The starting design was a 69-residue minibinder of three helices, set against uridylate kinase from Saccharomyces cerevisiae. All structures and binding effects described here were computed, not measured.

Starting design: DEERRQYWRDLIRDAIKELEKYKDKFDEEFLENFIRGKIKRLDENADDEEILKEIYFQVEYLLDSVEDR

Target: MTAATTSQPAFSPDQVSVIFVLGGPGAGKGTQCEKLVKDYSFVHLSAGDLLRAEQGRAGSQYGELIKNCIKEGQIVPQEITLALLRNAISDNVKANKHKFLIDGFPRKMDQAISFERDIVESKFILFFDCPEDIMLERLLERGKTSGRSDDNIESIKKRFNTFKETSMPVIEYFETKSKVVRVRCDRSVEDVYKDVQDAIRDSL

Predicted structure:
Amino acid sequence: MTAATTSQPAFSPDQVSVIFVLGGPGAGKGTQCEKLVKDYSFVHLSAGDLLRAEQGRAGSQYGELIKNCIKEGQIVPQEITLALLRNAISDNVKANKHKFLIDGFPRKMDQAISFERDIVESKFILFFDCPEDIMLERLLERGKTSGRSDDNIESIKKRFNTFKETSMPVIEYFETKSKVVRVRCDRSVEDVYKDVQDAIRDSL
Amino acid sequence: DEERRQYWRDLIRDAIKELEKYKDKFDEEFLENFIRGKIKRLDENADDEEILKEIYFQVEYLLDSVEDR
């Protein structure tokens, strides 16, 4: 990757509106993103979707590299993930679409810093917060109906705690900038969406 | 240390098992190659915590794209 982005991001926040959407497993952020796409015409981007789509995209400078990484078991470099996000935003801007939900990214501070340095300053993080005690209650309720073992409960708890350990520093950083909207996800889809809509109205 | 490395190894294997539950959401060849590749890299780099973290994040990105959809 070149150092061409050392002085200016590719887009201004007046040109491109980005909301980072974060939440741990079971937070329901995908459902909320779908509602925002339908009601507000956001473009929904996720790193997983972009990775899968790029393999088959004609003219991609990264498609062959990604295919080879997957076949050989290699880790796709973070620079590729950032490039996919940049290219997706650029393509949509050319199609006169300027509002974006970036789902499940960033998950590390260097991703957040690199994105805002090289691509565009975000509007805010929309953080779907599920307290641990609520997560455990949901897990215990599912265990009664699904016949779950203690190993499955422990596995989900590890994923939740890992999300907190890796993503909370990012969220705390954006909170120092007053750029986090925290929405509790322990309510109905519609109650959660009401707060999401308020955040969009108040912050955009 | 070794306790943290074992934490990441377990987490990767558990996330892959979870990802397999969504196999009908993926191209079959893509998912088979992805899982085989991540397991191979996990086994080859079991003592490198930073590589283990990156393996997990890539599995989680894929899993996140299909959960709650």
């Amino acid at each position: 990757m070149t150092a061409a982005t050392t002085s200016q991001p590719a887009f201004s926040p007046d040109q491109v509106s980005v909301i980072f959407v974060l939440g741990g497993p079971g937070a329901g952020k995908g459902t909320q993103c779908e509602k925002l796409v339908k009601d507000y015409s956001f473009v929904h981007l996720s790193a997983g979707d972009l990775l899968r789509a790029e393999q088959g995209r004609a003219g991609s400078q990264y498609g062959e590299l990604i295919k080879n990484c997957i076949k050989e078991g290699q880790i796709v470099p973070q620079e590729i993930t950032l490039a996919l996000l940049r290219n997706a935003i650029s393509d949509n801007v050319k199609a006169n679409k300027h509002k974006f939900l970036i789902d499940g990214f960033p998950r590390k501070m260097d991703q957040a810093i690199s994105f805002e340095r090289d691509i565009v300053e975000s509007k805010f993080i929309l953080f779907f917060d599920c307290p641990e005690d609520i997560m455990l209650e949901r897990l215990l309720e599912r265990g009664k109906t699904s016949g779950r073992s203690d190993d499955n409960i422990e596995s989900i708890k590890k994923r939740f705690n890992t999300f907190k350990e890796t993503s909370m520093p990012v969220i705390e950083y954006f909170e120092t900038k007053s750029k986090v909207v925290r929405v509790r996800c322990d309510r109905s889809v519609e109650d959660v969406y009401k707060d999401v809509q308020d955040a969009i109205r108040d912050s955009l | 240390d070794e306790e943290r490395r074992q934490y990441w190894r377990d987490l990767i294997r558990d996330a892959i098992k979870e990802l397999e539950k969504y196999k009908d959401k993926f191209d079959e060849e893509f998912l088979e190659n992805f899982i085989r590749g991540k397991i191979k890299r996990l086994d080859e780099n079991a003592d490198d915590e930073e590589i283990l973290k990156e393996i997990y994040f890539q599995v989680e990105y894929l899993l996140d794209s299909v959960e709650d959809r």

The binder's first helix lay along the target's helix from Ser155 to Thr162, and its second rested on the target's Arg52, Ile70 and the loop around Gly73. The third ran from that loop toward the target's Ala47, Arg107 and Arg159. Each candidate was made from the best design so far.

The first candidate put phenylalanine in place of Asn33, a second-helix residue that grazed the target's Ile70 and Lys71. The prediction was unfavorable, and the change was dropped. The ring only brushed Ile70, while the binder shifted and its Phe30 lost that residue, suggesting that the bulk disturbed existing packing.

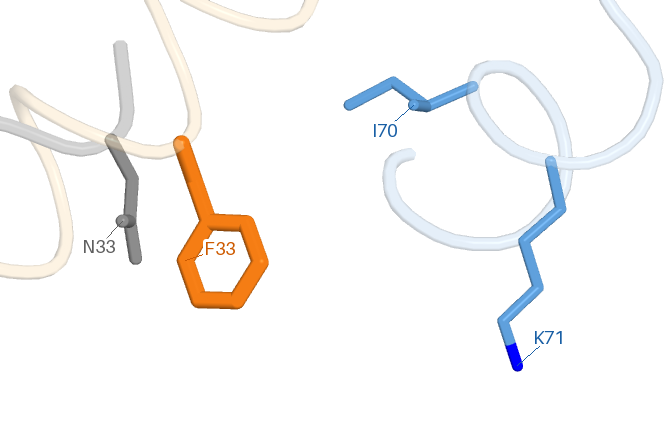
Phenylalanine (orange) in place of Asn33 (gray), with the target's Ile70 and Lys71 (blue). Each close-up shows one of several predicted models, with close polar atoms joined by dashes; the text goes by what most predictions agree on, which may be fewer bonds.

Next came valine in place of Ile51, on the third helix, which had no lasting target contact. The modelled interface became neither stronger nor weaker, so isoleucine stayed. Valine made no steady contact either, and the missing carbon probably mattered little.

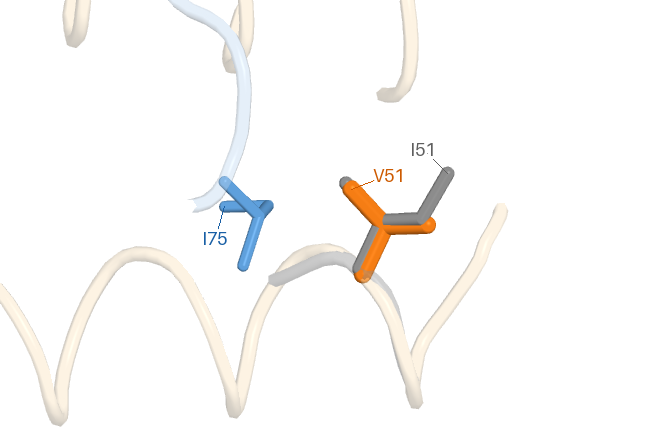
Valine in place of Ile51, with the target's Ile75.

Tyrosine in place of Asp14 replaced a first-helix residue that lay against the target's Ser155 and hydrogen-bonded to it. The predicted complex was about as tight, and aspartate remained. The ring met the target's Ser155 and Arg159 without the hydrogen bond, perhaps an even trade.

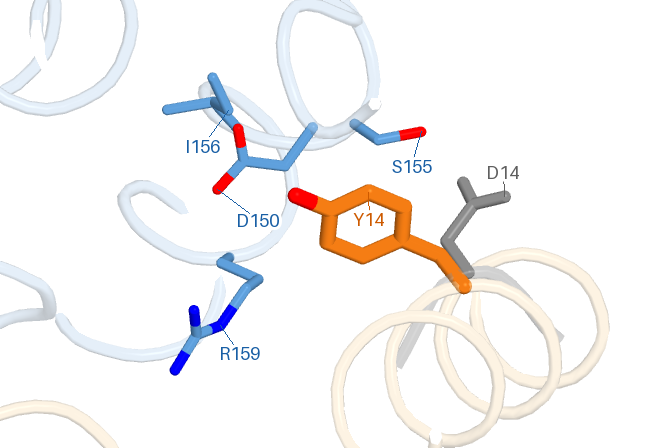
Tyrosine in place of Asp14, with the target's Ser155 and Arg159.

Tyrosine in place of Arg41 altered the second helix where it rested on the target's Gly73 and Gln74. The substitution enhanced predicted affinity and was carried forward. Tyrosine kept both contacts and reached the target's Ile75, while the binder's Lys38 gained a hydrogen bond to the Gly73 backbone. Either the added packing or the removal of a long, charged side chain may have helped.

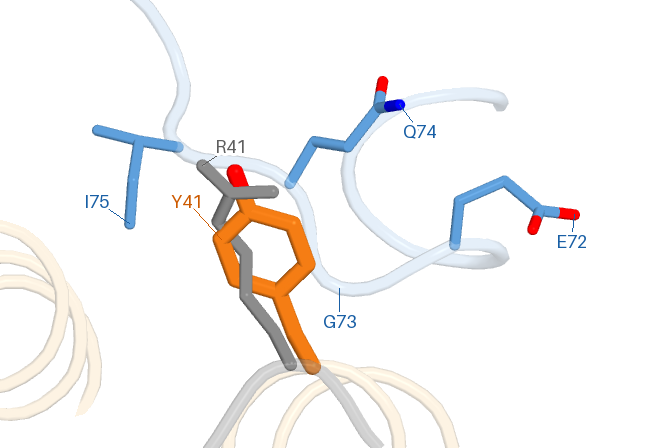
Tyrosine in place of Arg41, with the target's Gly73, Gln74 and Ile75.

Leucine was tried in place of Ser65, a third-helix residue that touched the target's Gly48 and hydrogen-bonded to its Arg52. This weakened predicted binding and was not kept. Leucine lay against the target's Gly48 and Asp49, but Arg52 lost both the hydrogen bond and its contact with the binder's Leu62, a plausible cost in this version of the binder.

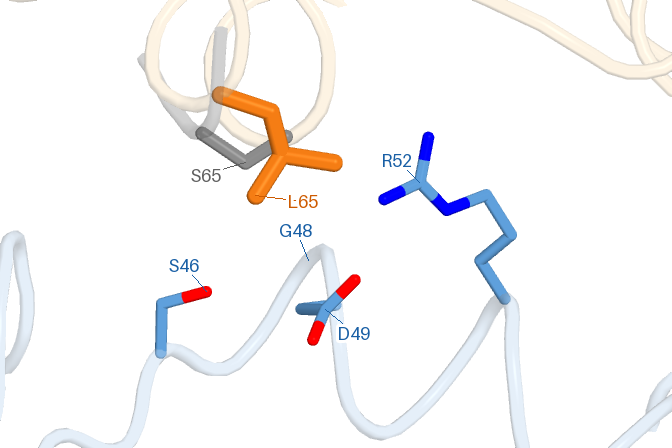
Leucine in place of Ser65, with the target's Gly48, Asp49 and Arg52.

One candidate combined isoleucine in place of Glu18 with glycine in place of Lys21, both on the first helix. The glutamate had skimmed the target's Arg159, and the lysine its Ser146 and Arg148. The computed effect was slightly unfavorable, and the pair was set aside. Isoleucine settled against Arg148, and glycine just reached Ser146. Neither change could be blamed alone.

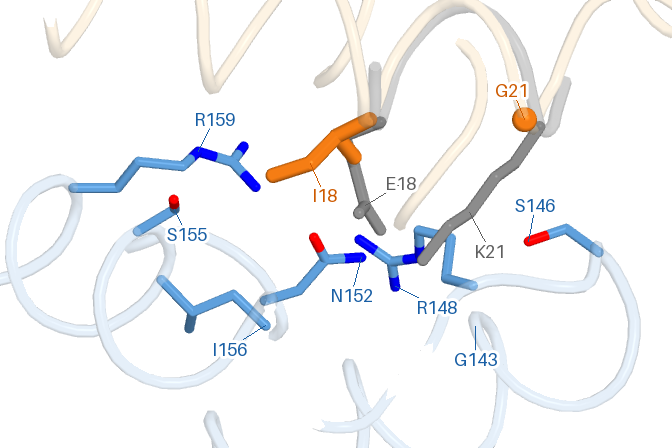
Isoleucine in place of Glu18 and glycine in place of Lys21, with the target's Ser146, Arg148 and Arg159.

Leucine in place of Tyr7 replaced a first-helix residue hydrogen-bonded to the target's Thr162 and Lys158 backbone. The modelled interface became weaker, so tyrosine stayed. Leucine touched Lys158, but its side chain cannot form hydrogen bonds, which likely explained the loss.

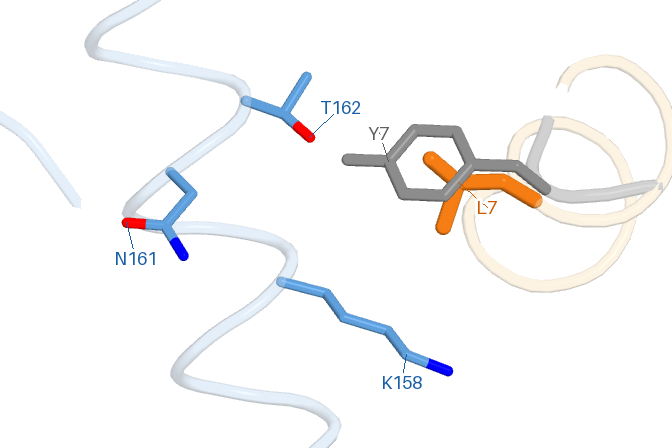
Leucine in place of Tyr7, with the target's Lys158, Asn161 and Thr162.

Alanine was then put in place of Lys40, which formed a salt bridge from the second helix to the target's Glu72. The predicted complex was essentially no different, and lysine was retained. Alanine had no steady contact, so the bridge apparently contributed little, as is common when water competes for charged groups.

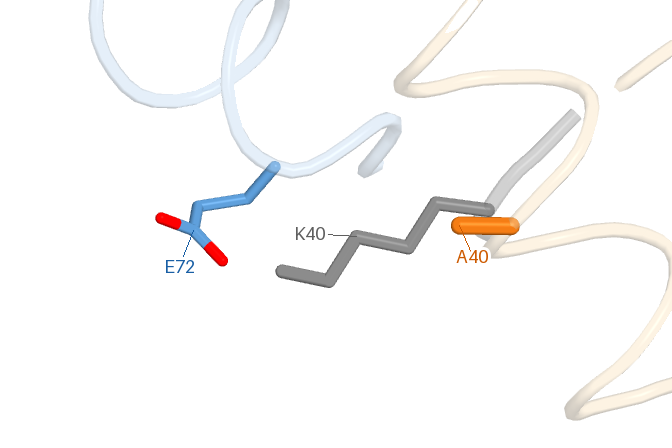
Alanine in place of Lys40, with the target's Glu72.

Another candidate paired methionine in place of Glu18 with aspartate in place of Tyr61. The glutamate had grazed the target's Arg159; the tyrosine, on the third helix, had rested on the target's Ala47 and Arg107 and hydrogen-bonded to its Gln111. The pair improved predicted binding, and both were carried forward. Methionine lightly touched the target's Asn152, Ile156 and Arg159, while aspartate kept Ala47 and formed a salt bridge with Arg107. Charge pairing seemed the likelier cause, though this candidate could not separate the two.

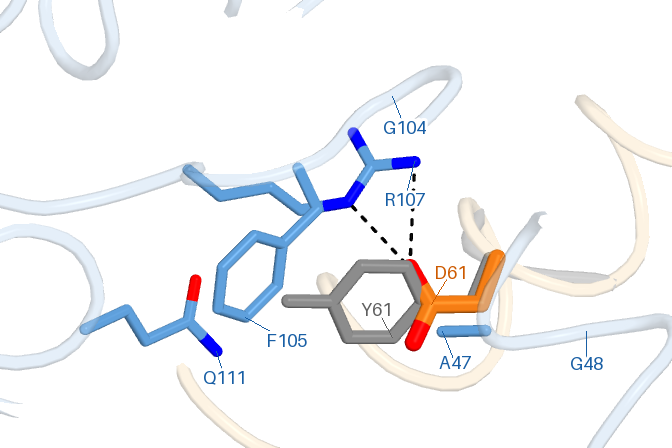
Aspartate in place of Tyr61, with the target's Ala47, Arg107 and Gln111.

Tyrosine in place of Asp61 then reversed the change beside the target's Ala47 and Arg107, leaving the binder's Met18 intact. The prediction was strongly unfavorable, and aspartate stayed. Tyrosine recovered its earlier contacts, including the target's Gln111, but gave up the salt bridge. This isolated position 61 and suggested that a negative charge there outweighed the ring's packing and hydrogen bond.

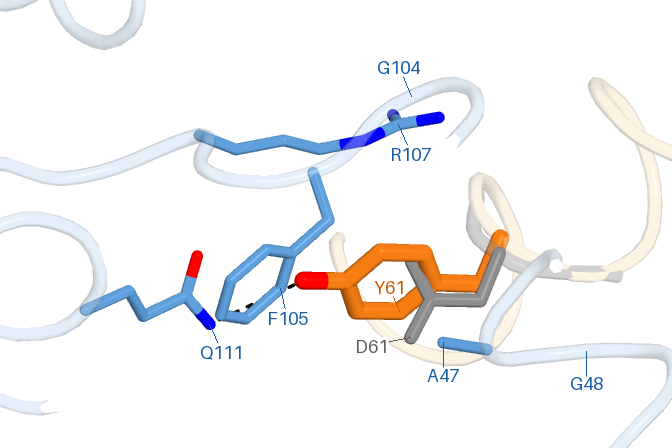
Tyrosine in place of Asp61, with the target's Ala47, Arg107 and Gln111.

Serine in place of Ala15 came with phenylalanine in place of Tyr56. The first-helix alanine had no stable contact, while the third-helix tyrosine lay on the target's Arg159 and Thr162. The modelled interface was about as strong, and neither was adopted. Serine brushed Arg159 and phenylalanine kept only Thr162, so the tyrosine hydroxyl appeared dispensable in this pairing.

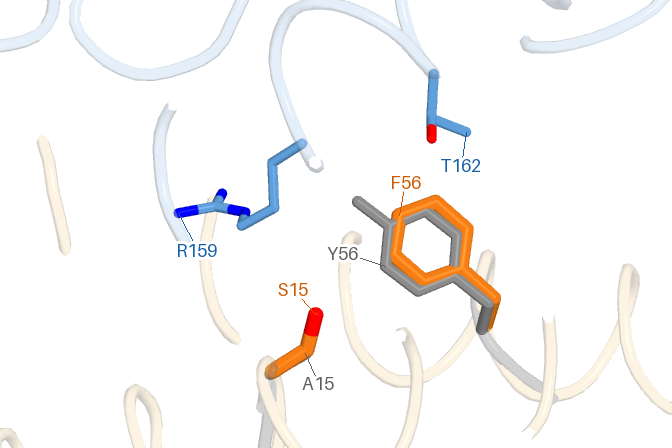
Serine in place of Ala15 and phenylalanine in place of Tyr56, with the target's Arg159 and Thr162.

Tyrosine in place of Gly37 was combined with isoleucine in place of Gln58. The second-helix glycine had skirted the target from Ile70 to Gly73; the third-helix glutamine had touched the target's Ile75 and Val76 and hydrogen-bonded to the Val76 backbone. The predicted complex was far weaker, and both were discarded. Tyrosine met the target's Ile70 and Lys71, while isoleucine kept only the packing against Val76. The lost hydrogen bond, crowding by the ring, or both could have been responsible.

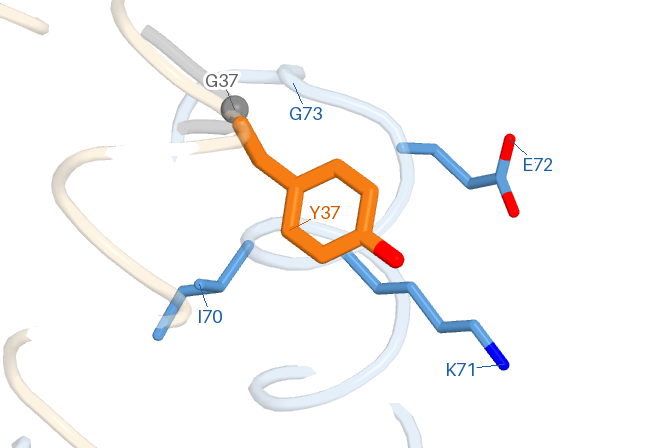
Tyrosine in place of Gly37, with the target's Ile70, Lys71, Glu72 and Gly73.

Phenylalanine in place of Asp61 revisited the residue that touched the target's Ala47 and paired with its Arg107. The substitution greatly reduced predicted affinity and was rejected. The ring contacted the target's Ala47, Gly48 and Arg107, but like tyrosine offered no charge, again pointing to the salt bridge.

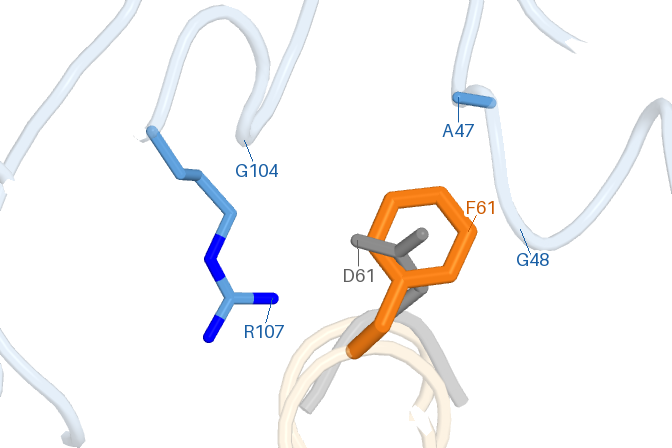
Phenylalanine in place of Asp61, with the target's Ala47, Gly48 and Arg107.

Glycine in place of Lys21 returned alongside serine in place of Glu54. The lysine by now hydrogen-bonded to the target's Asn152, and the third-helix glutamate touched the target's Ile75 and paired with its Lys108. The changes had no clear effect on predicted binding and were not kept. Glycine grazed the target's Ser146 and serine held only Ile75, suggesting that neither polar link was essential.

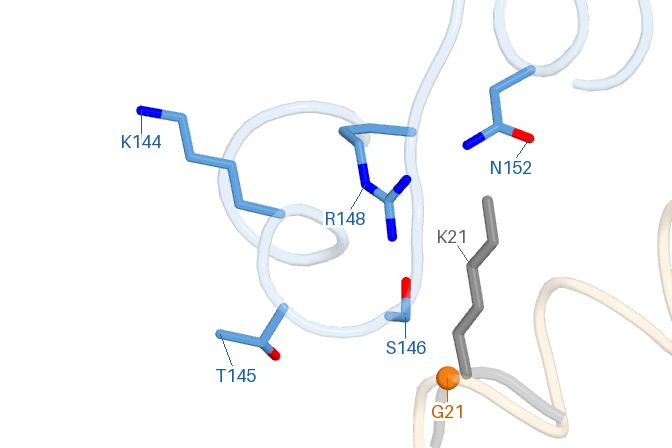
Glycine in place of Lys21, with the target's Ser146, Arg148 and Asn152.

Glycine in place of Lys21 was also paired with leucine in place of Ser65; the old residues hydrogen-bonded to the target's Asn152 and Arg52, respectively. The computed effect was about neutral, and the best design so far stood. Glycine had no steady contact, and leucine again met the target's Gly48 and Asp49. The contacts did not explain why leucine's earlier cost was absent.

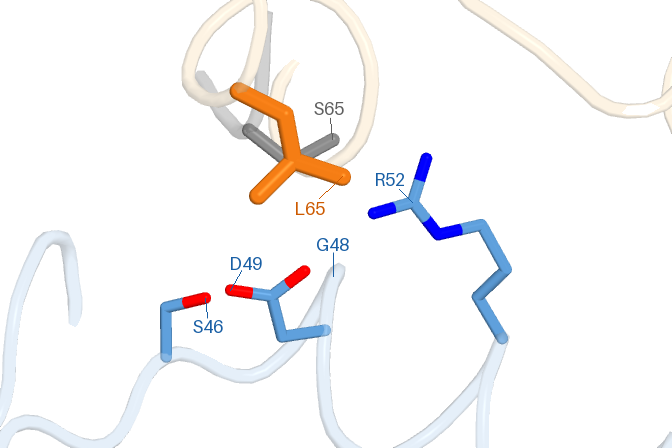
Leucine in place of Ser65, with the target's Gly48, Asp49 and Arg52.

Alanine in place of Tyr41 removed a ring that at this stage only brushed the target's Gly73. The modelled interface became stronger, and the change was kept. Alanine touched Gly73 just as lightly, but the binder's Ile55 now met the target's Ile75, and the binder's Lys40 traded its salt bridge for a hydrogen bond to the target's Glu72 backbone. The binder's Lys38 lost contacts with the target's loop. A small side chain may have let the helices resettle, though its own contact did not explain the gain.

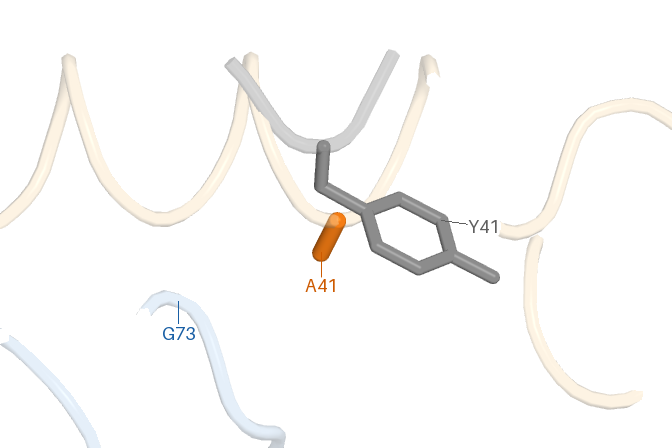
Alanine in place of Tyr41, with the target's Gly73.

The best design overall had methionine in place of Glu18, alanine in place of Arg41 and aspartate in place of Tyr61. It was predicted to bind far better than the start, with a confidently modelled interface.

Final design: DEERRQYWRDLIRDAIKMLEKYKDKFDEEFLENFIRGKIKALDENADDEEILKEIYFQVEDLLDSVEDR

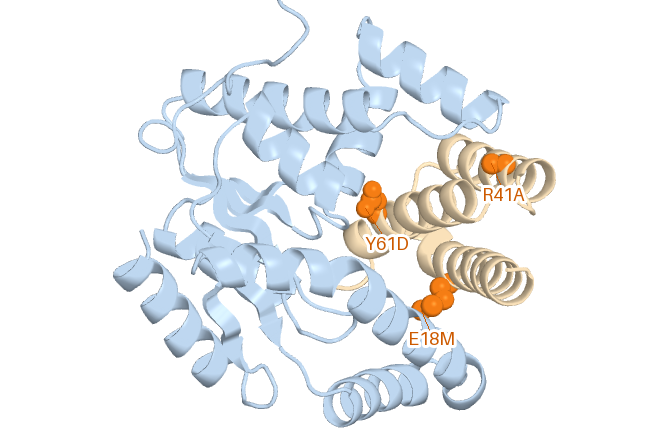
The final complex, with the target pale blue, the binder pale orange and the binder's Met18, Ala41 and Asp61 as orange spheres.

The predictions favored a binder that met this target's arginines with acidic side chains. The clearest case was Asp61 against the target's Arg107, with the binder's Glu60, Asp64, Glu67 and Asp68 forming further, untested salt bridges. They also favored a hydrogen-bonding tyrosine at binder position 7 and keeping Gly37 and Gln58, which were tested only together. The binder's Trp8, Leu11, Phe26, Phe30, Phe34 and Phe57 supplied nonpolar packing but were never varied. At position 41, uncharged residues fared better than arginine, with alanine preferred in the final setting; Met18 was never shown to help alone.

The predictions argued against aromatic rings at binder position 61, phenylalanine at 33, leucine at 7 and, less consistently, leucine at 65. Extra bulk was no dependable gain, and salt bridges were unequal: those from the binder's Lys40 and Glu54 appeared expendable, while the one from Asp61 appeared well worth keeping.